The starting design was an antibody Fv set against a bacterial Ubiquitin Mut7-C domain-containing protein, with its binding loops gathered around one helix and the segment that follows it. All structures and binding outcomes described here were predicted by computation, and none was measured.

Target sequence: MPIITFNAFSFLQKKLKQKNIAYSNVTMDLAEGTCVSDLILGLGLTPGDVEVVFINGRVSSTNTIIADQDRIALVPHGTPGPYRVLLGFKNKQPDTLPRSE

Starting design: VH: QVQLVQSGAEVKKPGASVKVSCKAFGYTFDLLAWHWVRQAPGQGLEWVGWITDLFGYANYAQKFQGRVTMTRDTSISTAYMELSRLRSDDTAVYYCARTLRTDGLLLAMAYWGQGTMVTVSS VL: DIQMTQSPSSVSASVGDRVTIACRASQSVRNYLNWYQQRPGKAPQLLIYAASTLESGVPSRFSGSGSGTDFTLTINSLQPEDFATYYCQQTESLPFTFGGGTKLEIK

Structure prediction before any mutation:
Amino acid sequence: MPIITFNAFSFLQKKLKQKNIAYSNVTMDLAEGTCVSDLILGLGLTPGDVEVVFINGRVSSTNTIIADQDRIALVPHGTPGPYRVLLGFKNKQPDTLPRSE
Amino acid sequence: QVQLVQSGAEVKKPGASVKVSCKAFGYTFDLLAWHWVRQAPGQGLEWVGWITDLFGYANYAQKFQGRVTMTRDTSISTAYMELSRLRSDDTAVYYCARTLRTDGLLLAMAYWGQGTMVTVSS
Amino acid sequence: DIQMTQSPSSVSASVGDRVTIACRASQSVRNYLNWYQQRPGKAPQLLIYAASTLESGVPSRFSGSGSGTDFTLTINSLQPEDFATYYCQQTESLPFTFGGGTKLEIK
């Protein structure tokens, strides 16, 4: 049963705060086989809410199966370009998350 | 193979509340969320809100905010929608629907209940 | 809120015809667009998800296309059982709004 550390950034913090959901260094127990998209949807978030997923400091696909002790960060759309460089936005593995228009 | 069975029709007066239930039968392992959608007579579909299984967090369409509460009990595979301060324009068939877990962030409502008619009249 | 506009609101066609139904979003929903069929007196049924993927058991005469803001549902070789109302729905962002519906009548 994976135990993970969850963080959400920028506008996502406001959305989660309005729902009384913790968003900084949150420890979570997840069912075996949970992927990142399951977590996003389980928190009541939508495709429009999340642009980039980080797992252990690396950009990852929303189809990635979450492992025990993973550190997961969600970054919303509209993150400024300089922040993208600082967060390490690079070519990432293909995933099922729709791309911007 | 999933079947959703909703509670029976309700007749209510303005100002009352109604609570509709939706029970899931069959293989429900891969179901992630409960949606509620309503349809007034002769009108289109209107999304009311949803509640997620994983953490039980709900979101409502703005027009229902403050009047609707969605809950679920995963131990009996049942979700509930309660709508308060009913008025005549709340008369509609209320459907529950469920999102099947899929790759990616797909929120297609793959399974639907039979609908519950709620009539609000003086 | 993302507004979903369907056109036409109704259409009459003959068996064997090709019918197209349009759905336009007020802002991009990328491919987070579903299509539902509702026969009279019945609950809706999922036809297409992710703009173009047919749900299991849906006949191949149905197809979906488009991305961003403009989407089309196409029925090739219309059959009598296709008499229904069709709805698009976006799931890009909350609330998950539906189009106004298109009623398909068979001549």

Residues are numbered sequentially along each chain, not by an antibody scheme. In CDR-H2, VH T52, L54, F55 and Y57 covered the end of the target helix around G42 and L43. In CDR-H3, VH R101 formed a salt bridge with target D38, while VH L105 and L107 met at target L41. VL held the adjoining target stretch from T46 to G48. Each variant was compared with the incumbent, the best design up to that point.

## Variant 1: VH R101K

For the binder carrying VH R101K, predicted association with the target was on par with the incumbent. Lysine kept the salt bridge to target D38 and the hydrogen bond to the target G33 backbone, but leaned on C35 instead of D38. The pose also shifted: VH L32 gained contacts, while CDR-H2 lost some at target G42 and G44. With no net benefit, arginine stayed.

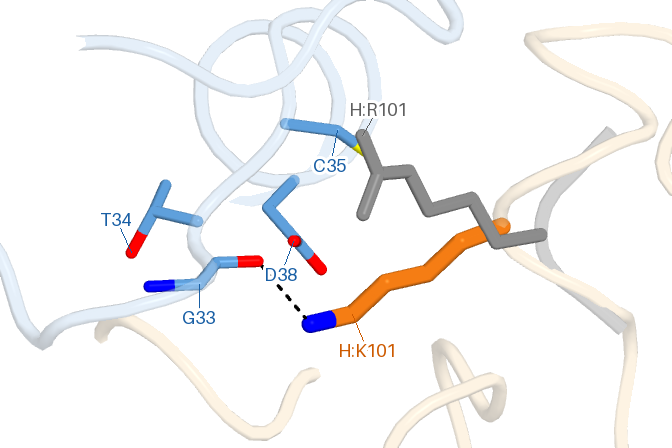
VH R101K near target G33, C35 and D38, with the old binder laid onto the new pose, the old side chain gray, the new one orange and target residues blue. Here and below, any dashes link polar atoms that lie close in one sampled model; only those that persist from model to model count as bonds in the text.

## Variant 2: VL S28T

Predicted affinity for the VL S28T variant stayed about the same. This CDR-L1 serine had no steady contact, and threonine only grazed target E101, while VH R101 lost its bond to target G33. The position was probably too peripheral for an extra methyl group to matter, and the edit was dropped.

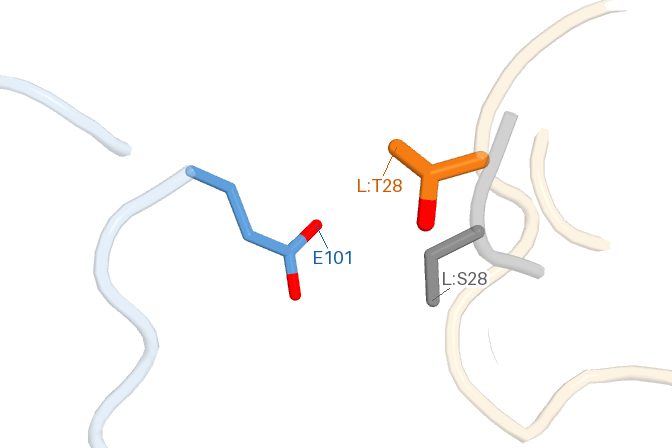
VL S28T shown with target E101.

## Variant 3: VL R30Y

With VL R30Y in place, modelled binding was about the same as for the incumbent. Arginine had hydrogen-bonded to the backbone of target P47. Tyrosine instead bonded to and lay against target R99, and VH L32 picked up target D38 and L41. These changes apparently balanced, so the incumbent stood.

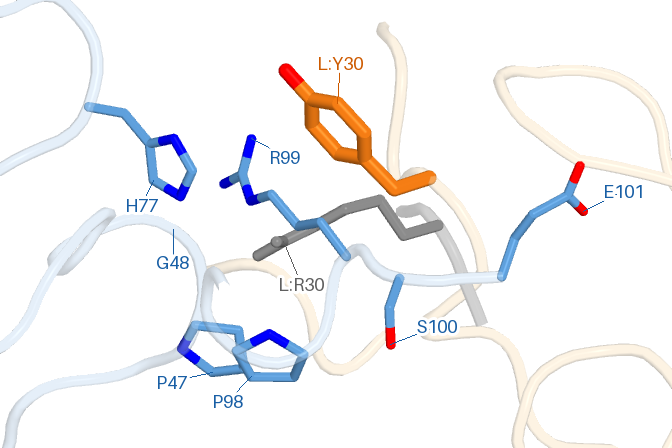
VL R30Y shown with target P47, G48, H77 and P98 through E101.

## Variant 4: VH N59H

When VH N59H was applied, binding was expected to persist largely unchanged. Histidine gave up the asparagine's hydrogen bond to target K19 and found no steady partner. Nearby VH Y57 left target I21 and bonded to K19 itself, which may have covered the loss. The edit was not kept.

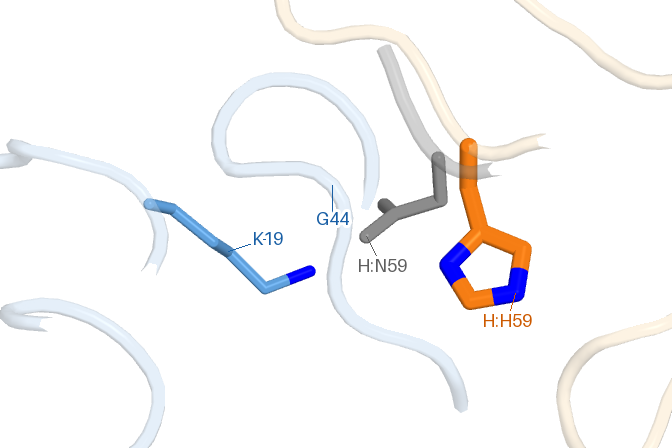
VH N59H shown with target K19 and G44.

## Variant 5: VL L94F

The binder carrying VL L94F was predicted to associate about as well as the incumbent. Leucine in this CDR-L3 position rested on target T46, and the larger ring reached target G44 as well. The added surface seemed to offer little beyond what leucine supplied, and leucine remained.

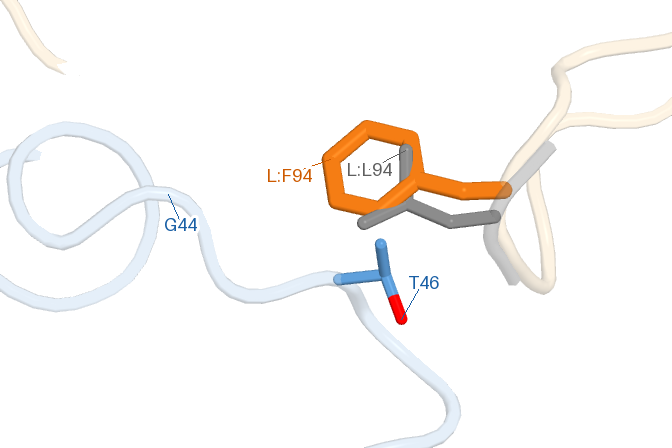
VL L94F shown with target G44 and T46.

## Variant 6: VH L107I

Predicted affinity for the VH L107I variant went up. Both side chains sat against target L41, so the contacts alone did not explain the gain. Isoleucine branches closer to the backbone and may have fitted the helix surface better or steadied CDR-H3. This variant became the incumbent.

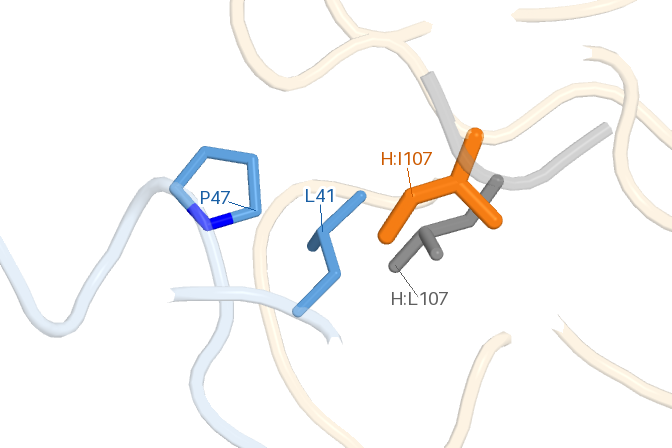
VH L107I shown with target L41 and P47.

## Variant 7: VL T91F

With VL T91F in place, computed binding roughly matched that of the incumbent. Threonine had only brushed target P47, whereas phenylalanine settled against it. Aromatic rings often pair well with proline, but VL Y32 and VH L105 already covered this one, perhaps leaving little to gain. The edit was set aside.

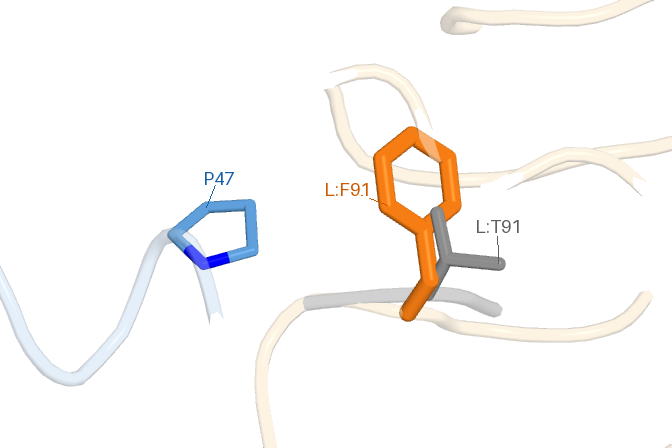
VL T91F shown with target P47.

## Variant 8: VL E92W

When VL E92W was applied, the hold on the target was expected to strengthen. The backbone at this position kept its hydrogen bonds to target T46 and G48. Glutamate had packed only against target G48, while tryptophan spread across P47, G48 and H77. The broad ring presumably buried enough surface to outweigh two lost hydrogen bonds, from VH R101 to target G33 and from VL R30 to target P47. The edit joined VH L107I in the incumbent.

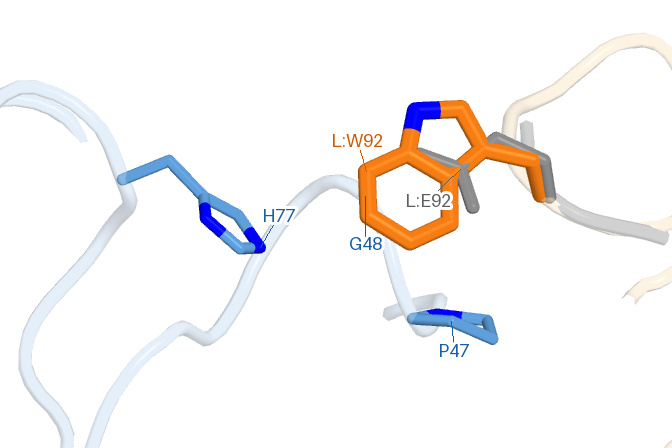
VL E92W shown with target P47, G48 and H77.

## Variant 9: VH R101K

For the binder carrying VH R101K on this background, modelled association was level with the incumbent. Arginine's contact here was just the salt bridge to target D38, and lysine reproduced it. Either positive group appeared to serve, and arginine was retained.

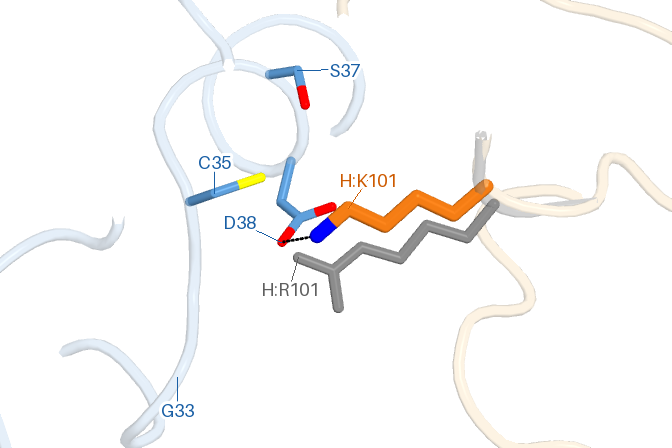
VH R101K shown with target G33, C35, S37 and D38.

## Variant 10: VH Y57T

Predicted affinity for the VH Y57T variant was essentially unchanged. Tyrosine had lain against target I21 and L43. The shorter threonine contacted target L43 and G44 and hydrogen-bonded to the G42 backbone, and VH R101 regained its bond to target G33. New hydrogen bonds need not pay off, since polar groups must shed water to form them. The edit was not carried forward.

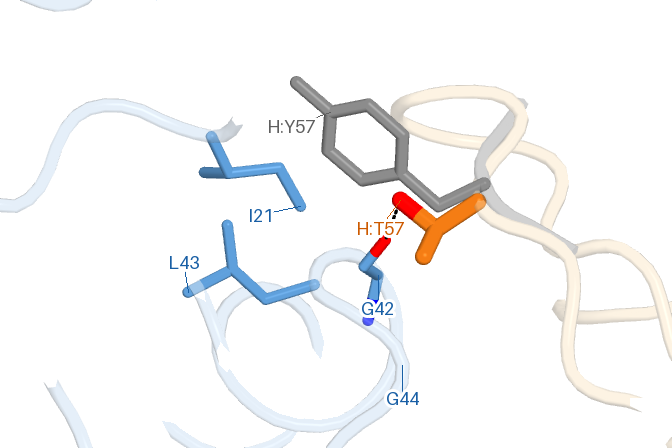
VH Y57T shown with target I21, G42, L43 and G44.

## Variant 11: VL S93T

With VL S93T in place, predicted binding was much the same as for the incumbent. Serine skimmed target T46, and threonine added only a glancing touch on target G48. Neither seemed engaged enough to matter, so serine stayed.

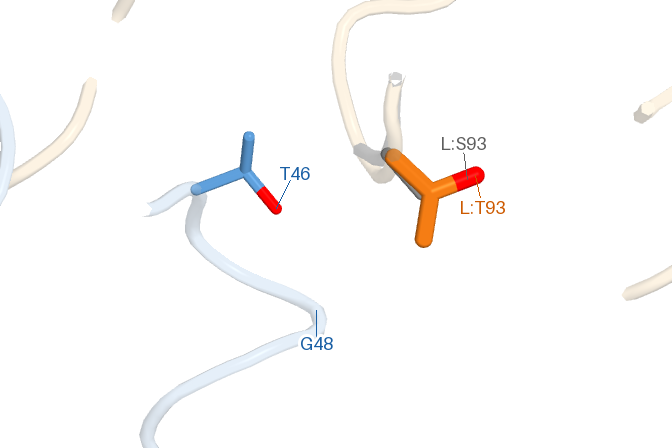
VL S93T shown with target T46 and G48.

## Variant 12: VH R101I

When VH R101I was applied, binding was expected to weaken. The salt bridge to target D38 disappeared, and isoleucine scarcely reached that residue. Since lysine had been tolerated, the missing positive charge was the likeliest cause, though shorter reach may have contributed. The incumbent kept its arginine.

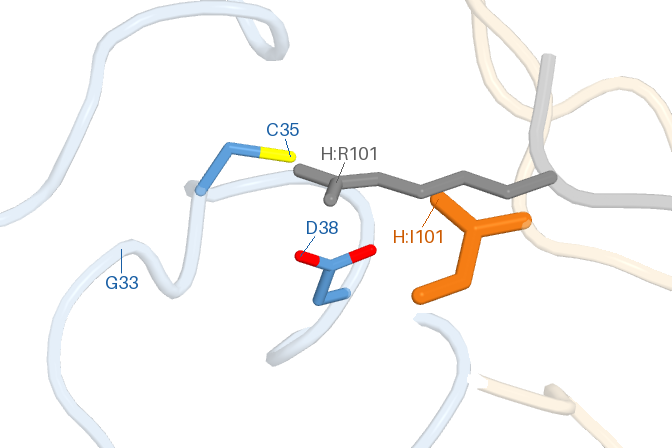
VH R101I shown with target G33, C35 and D38.

## Variant 13: VL W92T

For the binder carrying VL W92T, association was predicted to be disfavored relative to the incumbent. Threonine preserved both backbone hydrogen bonds but lost the packing against target P47, G48 and H77. VL R30 recovered its bond to target P47, evidently without making up the difference. This pointed to the large ring as the source of tryptophan's advantage, and tryptophan stayed.

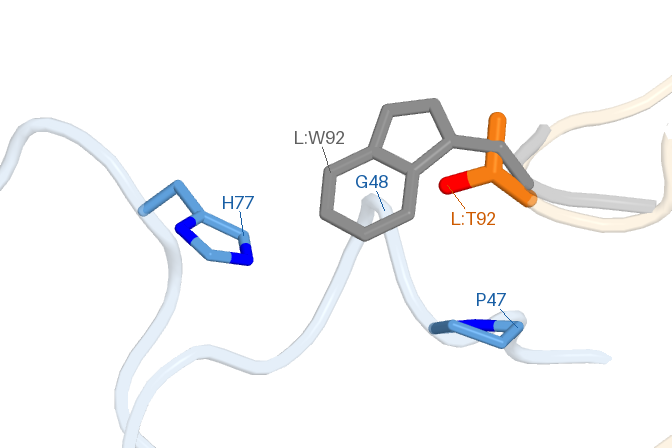
VL W92T shown with target P47, G48 and H77.

## Variant 14: VH Y57V

Predicted affinity for the VH Y57V variant rose. Valine kept tyrosine's contact with target L43 and exchanged I21 for G44, while VH R101 bonded again to target G33. Threonine had made those same changes without benefit, so they could not be the whole explanation. Valine has a methyl group where threonine has a hydroxyl, suggesting that a compact, wholly nonpolar side chain suited this spot. The edit entered the incumbent.

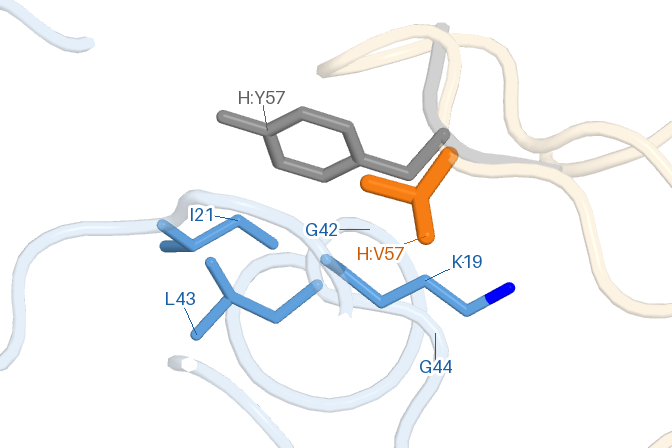
VH Y57V shown with target K19, I21, G42, L43 and G44.

## Variant 15: VH R101K

With VH R101K placed in this incumbent, modelled binding was about the same as before. Lysine kept the salt bridge and packing with target D38 but lost the hydrogen bond to target G33. That bond therefore seemed secondary to the charge pair, and the incumbent was left unchanged.

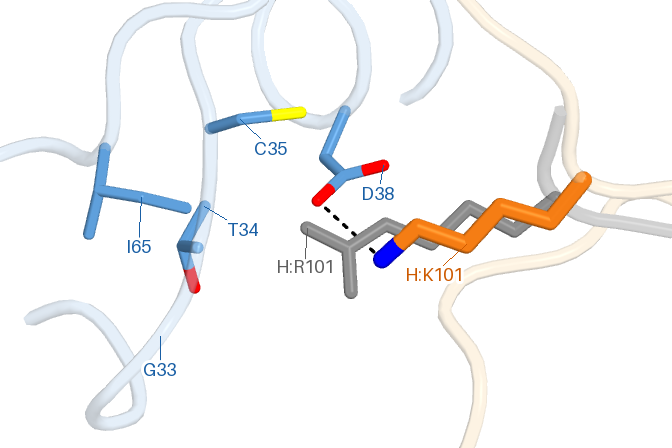
VH R101K shown with target G33, T34, C35, D38 and I65.

## The resulting design

The best design overall carried VH Y57V + VH L107I + VL E92W. Its predicted binding was far better than that of the starting design, and its interface was modelled with confidence.

Final design: VH: QVQLVQSGAEVKKPGASVKVSCKAFGYTFDLLAWHWVRQAPGQGLEWVGWITDLFGVANYAQKFQGRVTMTRDTSISTAYMELSRLRSDDTAVYYCARTLRTDGLLIAMAYWGQGTMVTVSS VL: DIQMTQSPSSVSASVGDRVTIACRASQSVRNYLNWYQQRPGKAPQLLIYAASTLESGVPSRFSGSGSGTDFTLTINSLQPEDFATYYCQQTWSLPFTFGGGTKLEIK

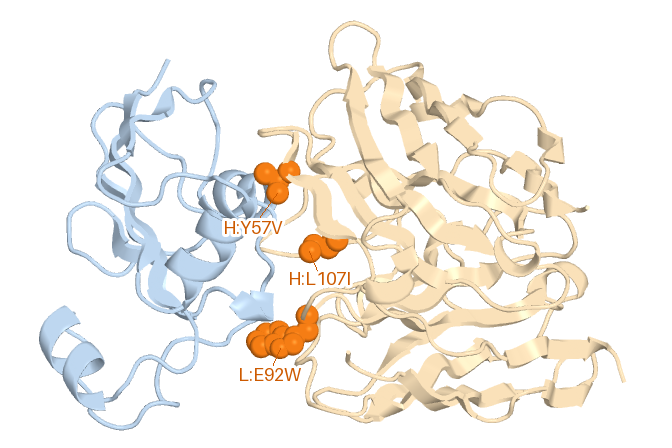
The whole final complex, with the target pale blue, the binder pale orange and the side chains that differ from the start as orange spheres.

## What this target wants

Along the target helix, the predictions favored a long, positively charged side chain at VH 101, either arginine or lysine, opposite target D38. They preferred compact, branched nonpolar residues nearby: isoleucine at VH 107 against target L41, and valine at VH 57 against target L43 and G44. Beyond the helix, they favored the broad ring of tryptophan at VL 92, lying over target P47, G48 and H77 while its backbone bonded to T46 and G48.

VH W50, T52, F55, G104 and L105, with VL Y32 and F96, also carried the modelled interface, although no substitutes were tried there. At VL 94, leucine and phenylalanine served about equally against target T46.

The predictions argued against replacing the charge at VH 101 with a nonpolar side chain, and against a small or acidic residue at VL 92. Extra bulk at VL 91 and serine-to-threonine edits at the rim brought no predicted gain.